A binder for this site on the AgmX/PglI C-terminal domain-containing protein from Archangium had to meet two kinds of chemistry at once. A helical face set nonpolar side chains next to acidic ones, so that covering the former risked burying a charge without a partner. Beside it, a loop and strand offered exposed backbone. All structures and binding effects described here were computed and would need experimental confirmation.

The target sequence was: VPPAAEPPSSIEEGEEPMPELPPGTWDPEEVRVALRAVQPLVRECLVDAALRHPGAQTVRLRFTLEARGERGGFQRPEVVESTLQDPFVLACLLDAFADTQFSAPPGKAPLTLTHPFHFRPRKDGGP

The starting nanobody, numbered sequentially rather than by an antibody scheme, was: DVQLQASGGGSVQAGGSLRLSCVASQNITDFQYMGWYRQVPGSQRERVALILKEDMAYAGSVEGRFTISRDNAKNSIYLQMNNLKPEDSAVYYCRALYGGAYWGQGTQVTVSS

Here is the predicted structure of the unmutated complex.
């Protein structure tokens, strides 16, 4: 049975093209798997943030992808820039990364990335 | 590997106070954040109070009644809980983020009317 379509979100998120990866490291699709795995928890944080913070916001996170066996994780997530001054939202984002595991190929060296999250409340009032 | 030991829970009547302590197994100066969460059986764990860098934040339901503090010399954070209400009854957990995420064991707080 194919998965159900996702319901519309109460926020608008900016498009995030895949960053250029160093040669000989993780494949872009492997990174996309990791980012898709964390997306549900990140979206919950951003929806909560939009309830308290009007307008377009950006939070930039740095983290290290690490694989152990066939499992991967986000290590040492940190906020490097933020338009938000809301420690609950920032901790929510850090928790989303720290708590997420994903399928990863074995034997990959750690890869540190910086990734921006751009979002705003949907102007038509969301759901 | 960081170990966190939470303590200070107990039973108290509404309007009373309790002070929770969380001691880390190592120096906490460089932790990315530490905080207190709570959970009522059958519910999700919720954020109560936290320290992230130099900033402190509180859930709206406890703001003005609870105070989080940090003592780096003792590798500890605390939660002073005043004017307790029955809805504050829960298991309270300490959490730290330092590279990875760590939880302490819970300490029960029970507030009777």

At the outset, binder Leu50, Leu52, Ala57 and Ala59 of CDR2 covered a patch formed by target Pro87, Phe88, Leu90 and Ala91. Target Asp95 took hydrogen bonds from binder Tyr33 and Tyr37 and salt bridges from binder Arg47 and Arg95, the latter also reaching target Asp99. Each design was built on the best so far, the incumbent, and compared with it.

The first design changed glutamine 32 to proline in CDR1 and leucine 97 to aspartate in CDR3. Of the two binders, the incumbent was predicted to be the better. Proline could not donate the glutamine's hydrogen bond to the backbone of target Pro77. The aspartate gave up packing on target Leu94 and, although it met target Ala98, lay near target Asp95, where like charges probably repelled.

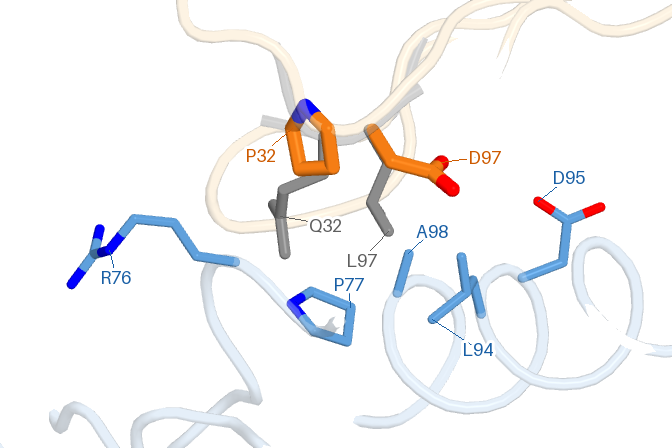
Glutamine 32 to proline and leucine 97 to aspartate near target Pro77, Leu94 and Asp95, with the old binder overlaid on the new pose, old side chains gray, new ones orange and target residues blue. In every panel, a dashed line is a polar contact in that particular model; the text counts only contacts that most of the models share.

The model suggested that tyrosine 58 to tryptophan and alanine 59 to phenylalanine, both in CDR2, left affinity far lower. The tryptophan reached target Pro87 and Phe88, but the phenylalanine found no stable contact where alanine had rested on that Phe88. Binder Leu50 lost both target residues, so the added bulk may have disturbed a close fit.

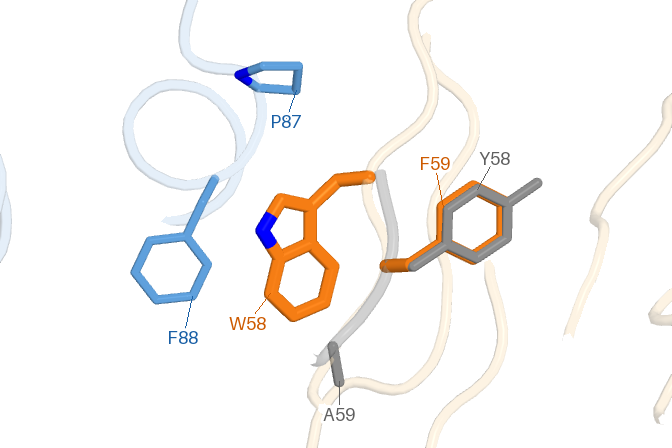
Tyrosine 58 to tryptophan and alanine 59 to phenylalanine by target Pro87 and Phe88, with the old binder overlaid on the new pose.

Upon replacing leucine 50 with tyrosine and leucine 97 with serine, the binder lost much of its modelled affinity. Tyr50 traded the leucine's packing on target Pro87 and Phe88 for contact with target Ala91 and a hydrogen bond to target Asp95. The small serine no longer covered target Leu94, and binder Gln32 lost its hydrogen bond. The new polar contact apparently did not repay these losses.

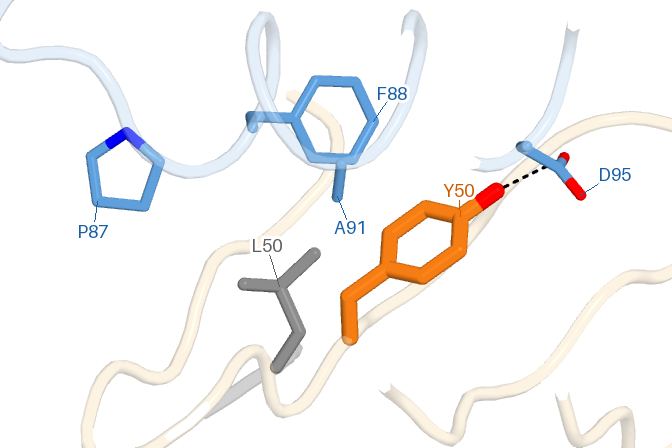
Leucine 50 to tyrosine among target Pro87, Phe88, Ala91 and Asp95.

Between the incumbent and a design carrying tyrosine 58 to phenylalanine and, in CDR3, alanine 101 to threonine, the prediction favored the incumbent. Both positions only grazed the target before and after. Binder Ala59 came away from target Phe88, but otherwise the contacts explained little.

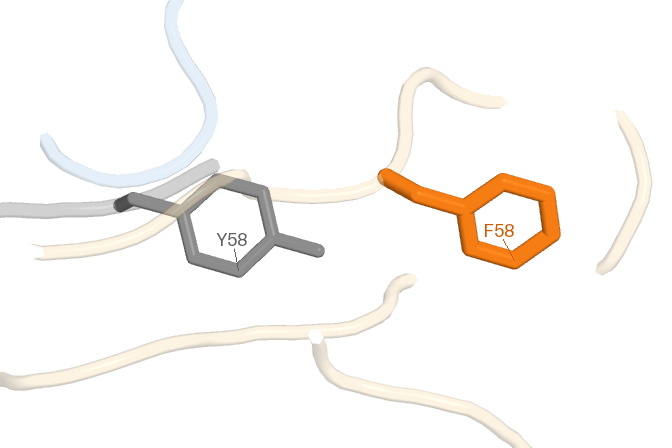
Tyrosine 58 to phenylalanine, with the old binder overlaid on the new pose and no target residue near enough to draw.

Leucine 52 to tyrosine with glycine 99 to aspartate left computed affinity higher than before. The leucine had lain on target Leu90 and Ala91, whereas the ring spanned target Pro87 and Leu90, plausibly a good match for that nonpolar surface. In CDR3, the new Asp99 kept glycine's backbone hydrogen bond with target Arg76, while binder Gln32 and Leu97 gained packing on target Glu78 and Pro77, respectively. Both replacements were carried forward, their separate contributions unknown.

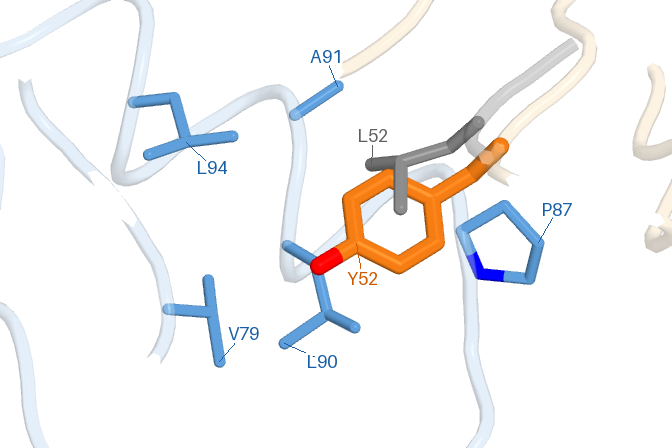
Leucine 52 to tyrosine near target Pro87, Leu90 and Ala91.

Modelling suggested that, with tyrosine 52 to tryptophan and arginine 95 to leucine in CDR3, the binder lost a great deal of affinity. The indole extended the packing to target Ala91 and Leu94, but the leucine could form neither of the salt bridges to target Asp95 and Asp99. Removing a polar partner from those carboxylates may have outweighed the wider coverage.

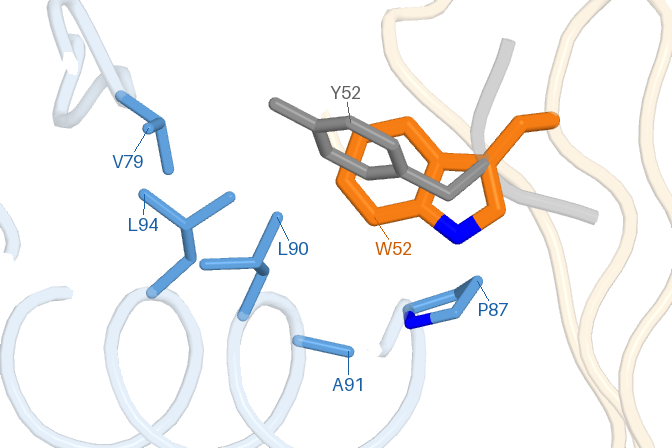
Tyrosine 52 to tryptophan against target Pro87, Leu90, Ala91 and Leu94.

Set against alanine 57 to leucine plus alanine 101 to histidine, the incumbent was by far the better predicted binder. Leu57 touched the same target Pro87 and Phe88 as the alanine had. His101 pressed on target Ala98, previously only brushed, and the backbone bond between binder Asp99 and target Arg76 disappeared. Either larger side chain could have shifted the fit.

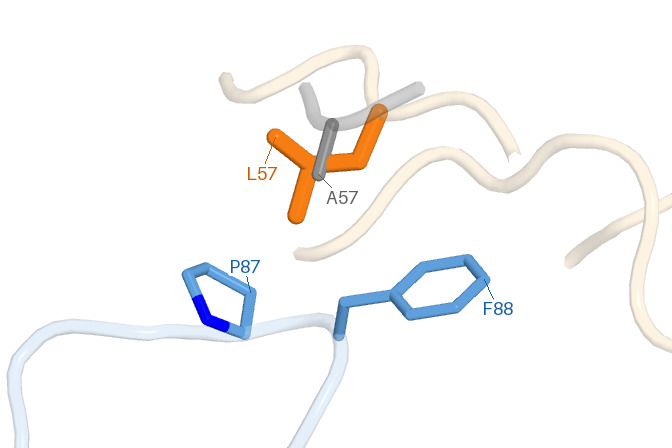
Alanine 57 to leucine beside target Pro87 and Phe88.

The model indicated that tyrosine 33 to tryptophan in CDR1, with tyrosine 52 back to leucine, left affinity much lower. Trp33 packed on target Ala91, Leu94 and Asp95 but lacked the tyrosine's hydrogen bond to that aspartate. Leu52 kept target Pro87 and Leu90. The contacts did not account for so large a drop, though the indole may have been too bulky.

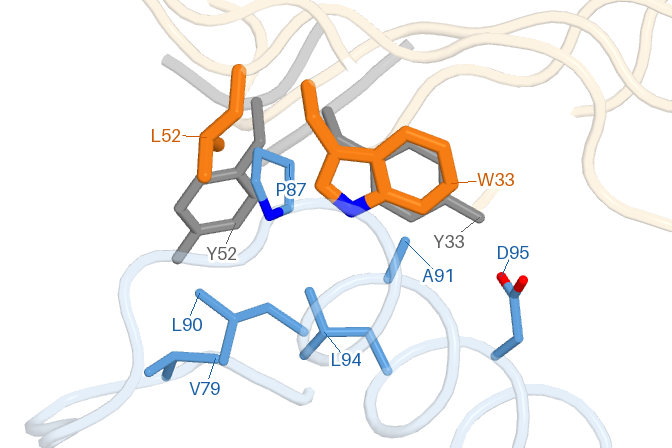
Tyrosine 33 to tryptophan and tyrosine 52 to leucine along the target helix from Pro87 to Asp95.

With leucine 50 to tyrosine and leucine 97 to valine, modelled affinity fell steeply. This time Tyr50 hydrogen-bonded to the backbone of target Pro87 and added packing on that proline and target Ala91. The shorter valine exchanged target Leu94 for Ala98. Binder Tyr52 moved off target Leu90 toward Val79 and Leu94, and the bond to target Arg76 was lost, suggesting a rearranged interface rather than a tighter one.

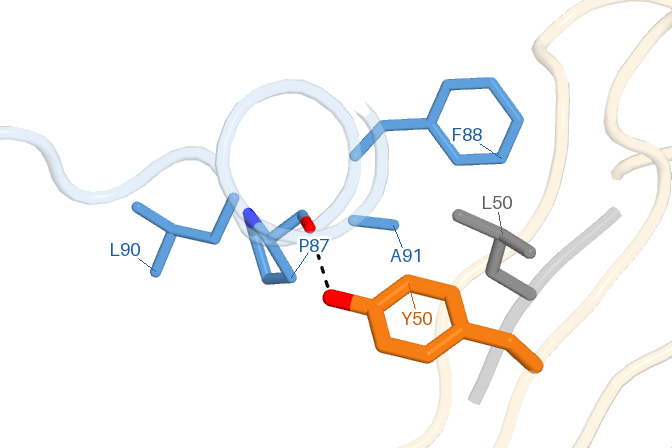
Leucine 50 to tyrosine near target Pro87, Phe88 and Ala91.

Of the incumbent and a design with tyrosine 52 to glycine and arginine 95 to lysine, the incumbent was expected to bind far better. Glycine left nothing to pack on target Pro87 and Leu90. Lysine kept the salt bridge to target Asp95 but not to target Asp99, perhaps because one amine spans less than a guanidinium group.

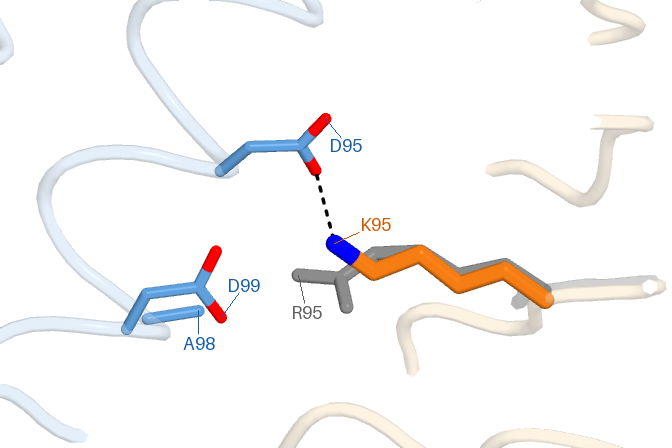
Arginine 95 to lysine near target Asp95 and Asp99.

Tyrosine 33 to serine with tyrosine 52 to phenylalanine left predicted affinity lower. Phe52 added target Val79 and Leu94 to the tyrosine's contacts. Ser33, however, reached neither target Ala91 nor Asp95, and the space left by its missing ring seemed the likelier cost.

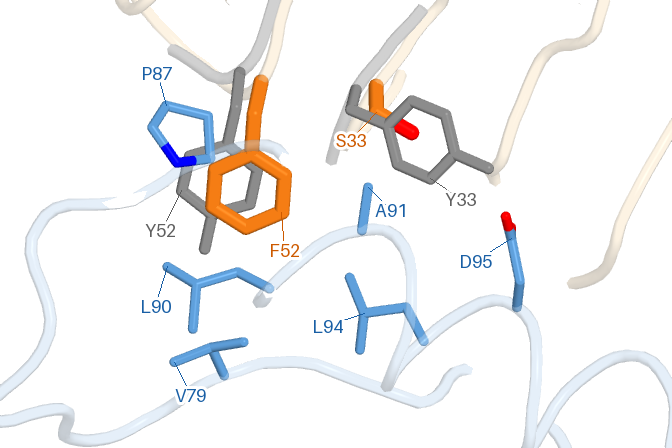
Tyrosine 33 to serine and tyrosine 52 to phenylalanine near target Val79, Pro87, Leu90, Ala91, Leu94 and Asp95.

Upon tyrosine 52 to isoleucine and arginine 95 to tyrosine, the binder roughly retained its modelled affinity. Isoleucine held target Pro87 and Leu90 and added Ala91. Tyr95 replaced the salt bridges with packing and a hydrogen bond to target Asp95, so a neutral donor could apparently serve in this pairing, even with the bond to target Arg76 gone. The incumbent stayed.

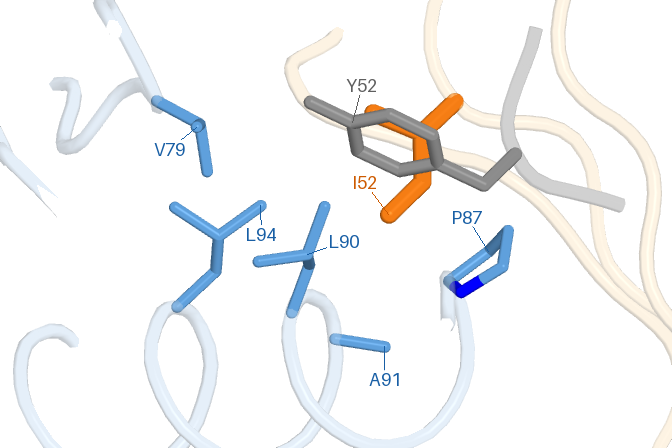
Tyrosine 52 to isoleucine against target Pro87, Leu90 and Ala91.

Between the incumbent and a design with glutamine 32 to isoleucine and leucine 97 to methionine, the new design was the better predicted binder. Isoleucine gave up packing on target Glu78 and made only light contacts. Methionine kept target Leu94 but released Pro77, and binder Tyr52 now reached that leucine too. A more nonpolar enclosure of target Leu94 may have helped. Both replacements entered the incumbent.

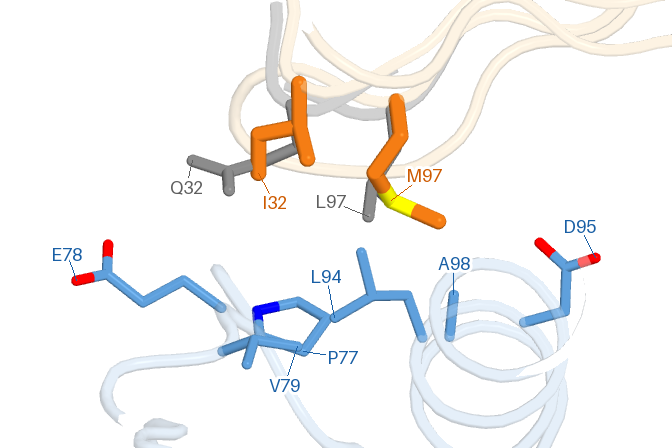
Glutamine 32 to isoleucine and leucine 97 to methionine near target Pro77, Glu78 and Leu94.

The model suggested that leucine 50 to arginine with alanine 59 to isoleucine left affinity far lower. Both original residues had rested on target Phe88. The new design could not be placed reliably on the target, so crowding or unwelcome charge beside that ring remained conjecture.

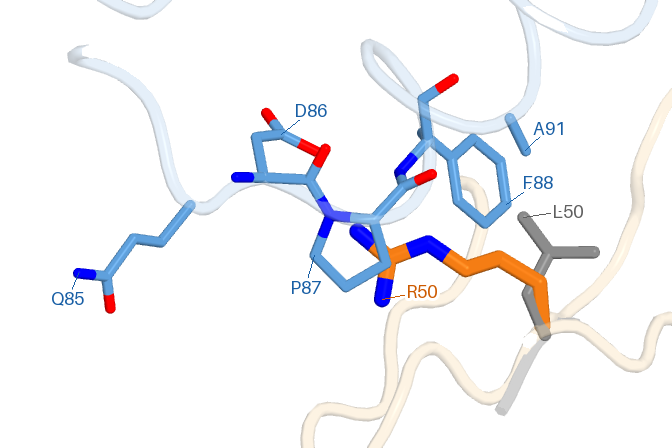
Leucine 50 to arginine near target Asp86, Pro87 and Phe88, with the variant overlaid on the earlier pose.

With isoleucine 32 to lysine and leucine 50 to tryptophan, the binder lost much of its computed affinity. Lysine formed a salt bridge with target Glu78, and tryptophan packed on target Ala91 as well as Phe88. Yet binder Phe88-facing Ala59 lost its contact, Tyr33 left target Ala91, and Tyr52 left target Pro87. The indole had plausibly pushed its neighbors aside.

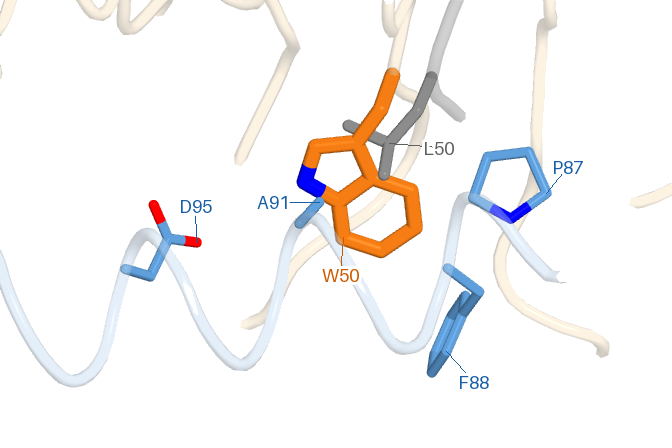
Leucine 50 to tryptophan among target Pro87, Phe88 and Ala91.

Compared with tyrosine 33 to aspartate plus tyrosine 52 to aspartate, the incumbent was predicted to bind better. Two rings that had covered target Pro87, Leu90, Ala91 and Leu94 became short carboxylates that scarcely reached them, and binder Arg95 lost its bridge to target Asp99. Negative charge seemed ill suited to a surface both greasy and acidic.

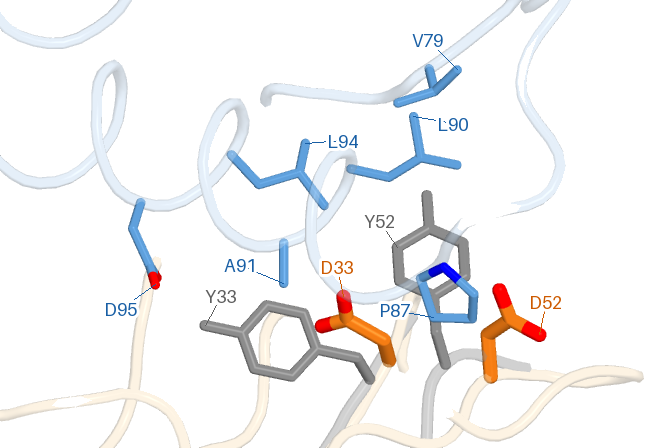
Tyrosine 33 to aspartate and tyrosine 52 to aspartate facing target Pro87, Ala91, Leu94 and Asp95.

Tyrosine 52 to threonine with aspartate 99 to asparagine left modelled affinity lower. Threonine merely brushed target Leu90, where the ring had covered target Pro87, Leu90 and Leu94. Asparagine kept the backbone bond with target Arg76, which pointed toward lost packing, though the lost charge could also have mattered.

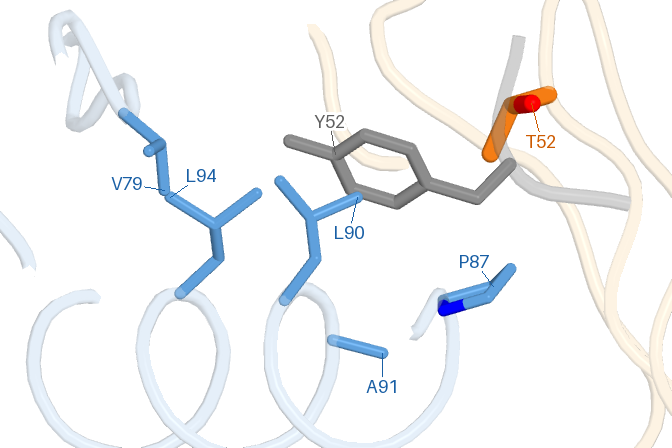
Tyrosine 52 to threonine near target Pro87, Leu90 and Leu94.

Modelling suggested that, upon tyrosine 33 to phenylalanine and alanine 101 to glycine, the binder gained affinity. Phe33 surrendered the hydrogen bond to target Asp95 but kept target Ala91 and added Leu94. Binder Ile32 also settled on that leucine, while binder Tyr37 and Arg95 packed against the aspartate, whose remaining partners perhaps made the hydroxyl dispensable. Gly101, like alanine, only grazed target Ala98. Both replacements were kept.

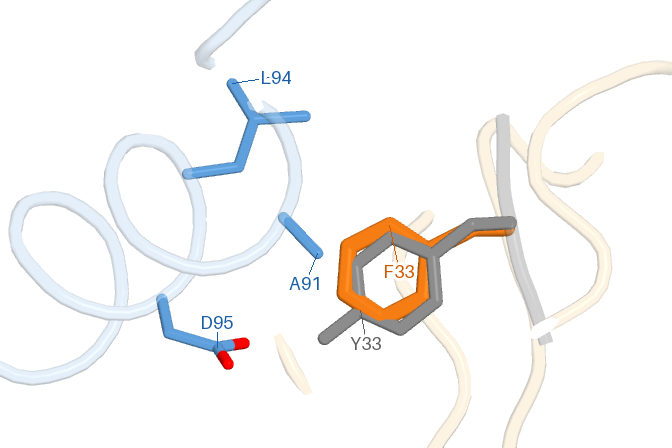
Tyrosine 33 to phenylalanine beside target Ala91, Leu94 and Asp95.

That design was the best overall, predicted to bind far better than the start and with a confidently modelled interface. It carried Ile32, Phe33, Tyr52, Met97, Asp99 and Gly101.

Its sequence was: DVQLQASGGGSVQAGGSLRLSCVASQNITDFIFMGWYRQVPGSQRERVALIYKEDMAYAGSVEGRFTISRDNAKNSIYLQMNNLKPEDSAVYYCRAMYDGGYWGQGTQVTVSS

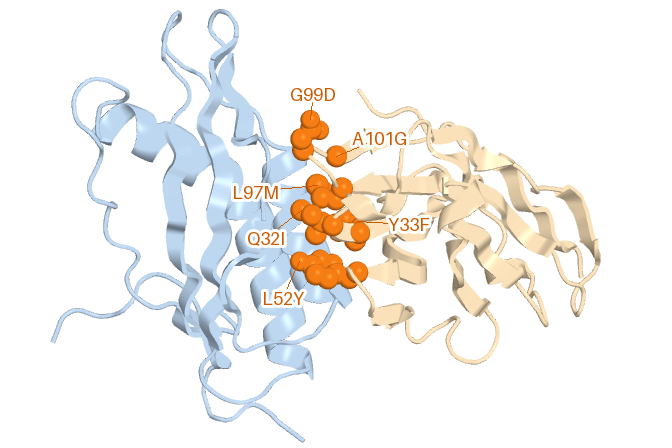
The final complex, with the target pale blue, the binder pale orange and side chains that differ from the start as orange spheres.

Because replacements came in pairs, the preferences at single positions remained inferences. The predictions favored a nonpolar enclosure of target Leu94, built from isoleucine at binder position 32, phenylalanine at 33, tyrosine at 52 and methionine at 97, with the two rings also covering target Pro87, Leu90 and Ala91 between them. Around target Phe88 they favored leucine at binder position 50 and alanines at 57 and 59, since every design that enlarged one of these fared far worse. Target Asp95 kept polar partners in binder Tyr37, Arg47 and Arg95. Arginine at 95 also reached target Asp99, although tyrosine was tolerated there alongside Ile52. The favored designs retained the backbone bond from binder position 99 to target Arg76, and a small residue at binder position 101. The predictions argued against carboxylates at binder positions 33, 52 and 97, against very small side chains there, and against extra bulk that won a contact while displacing its neighbors.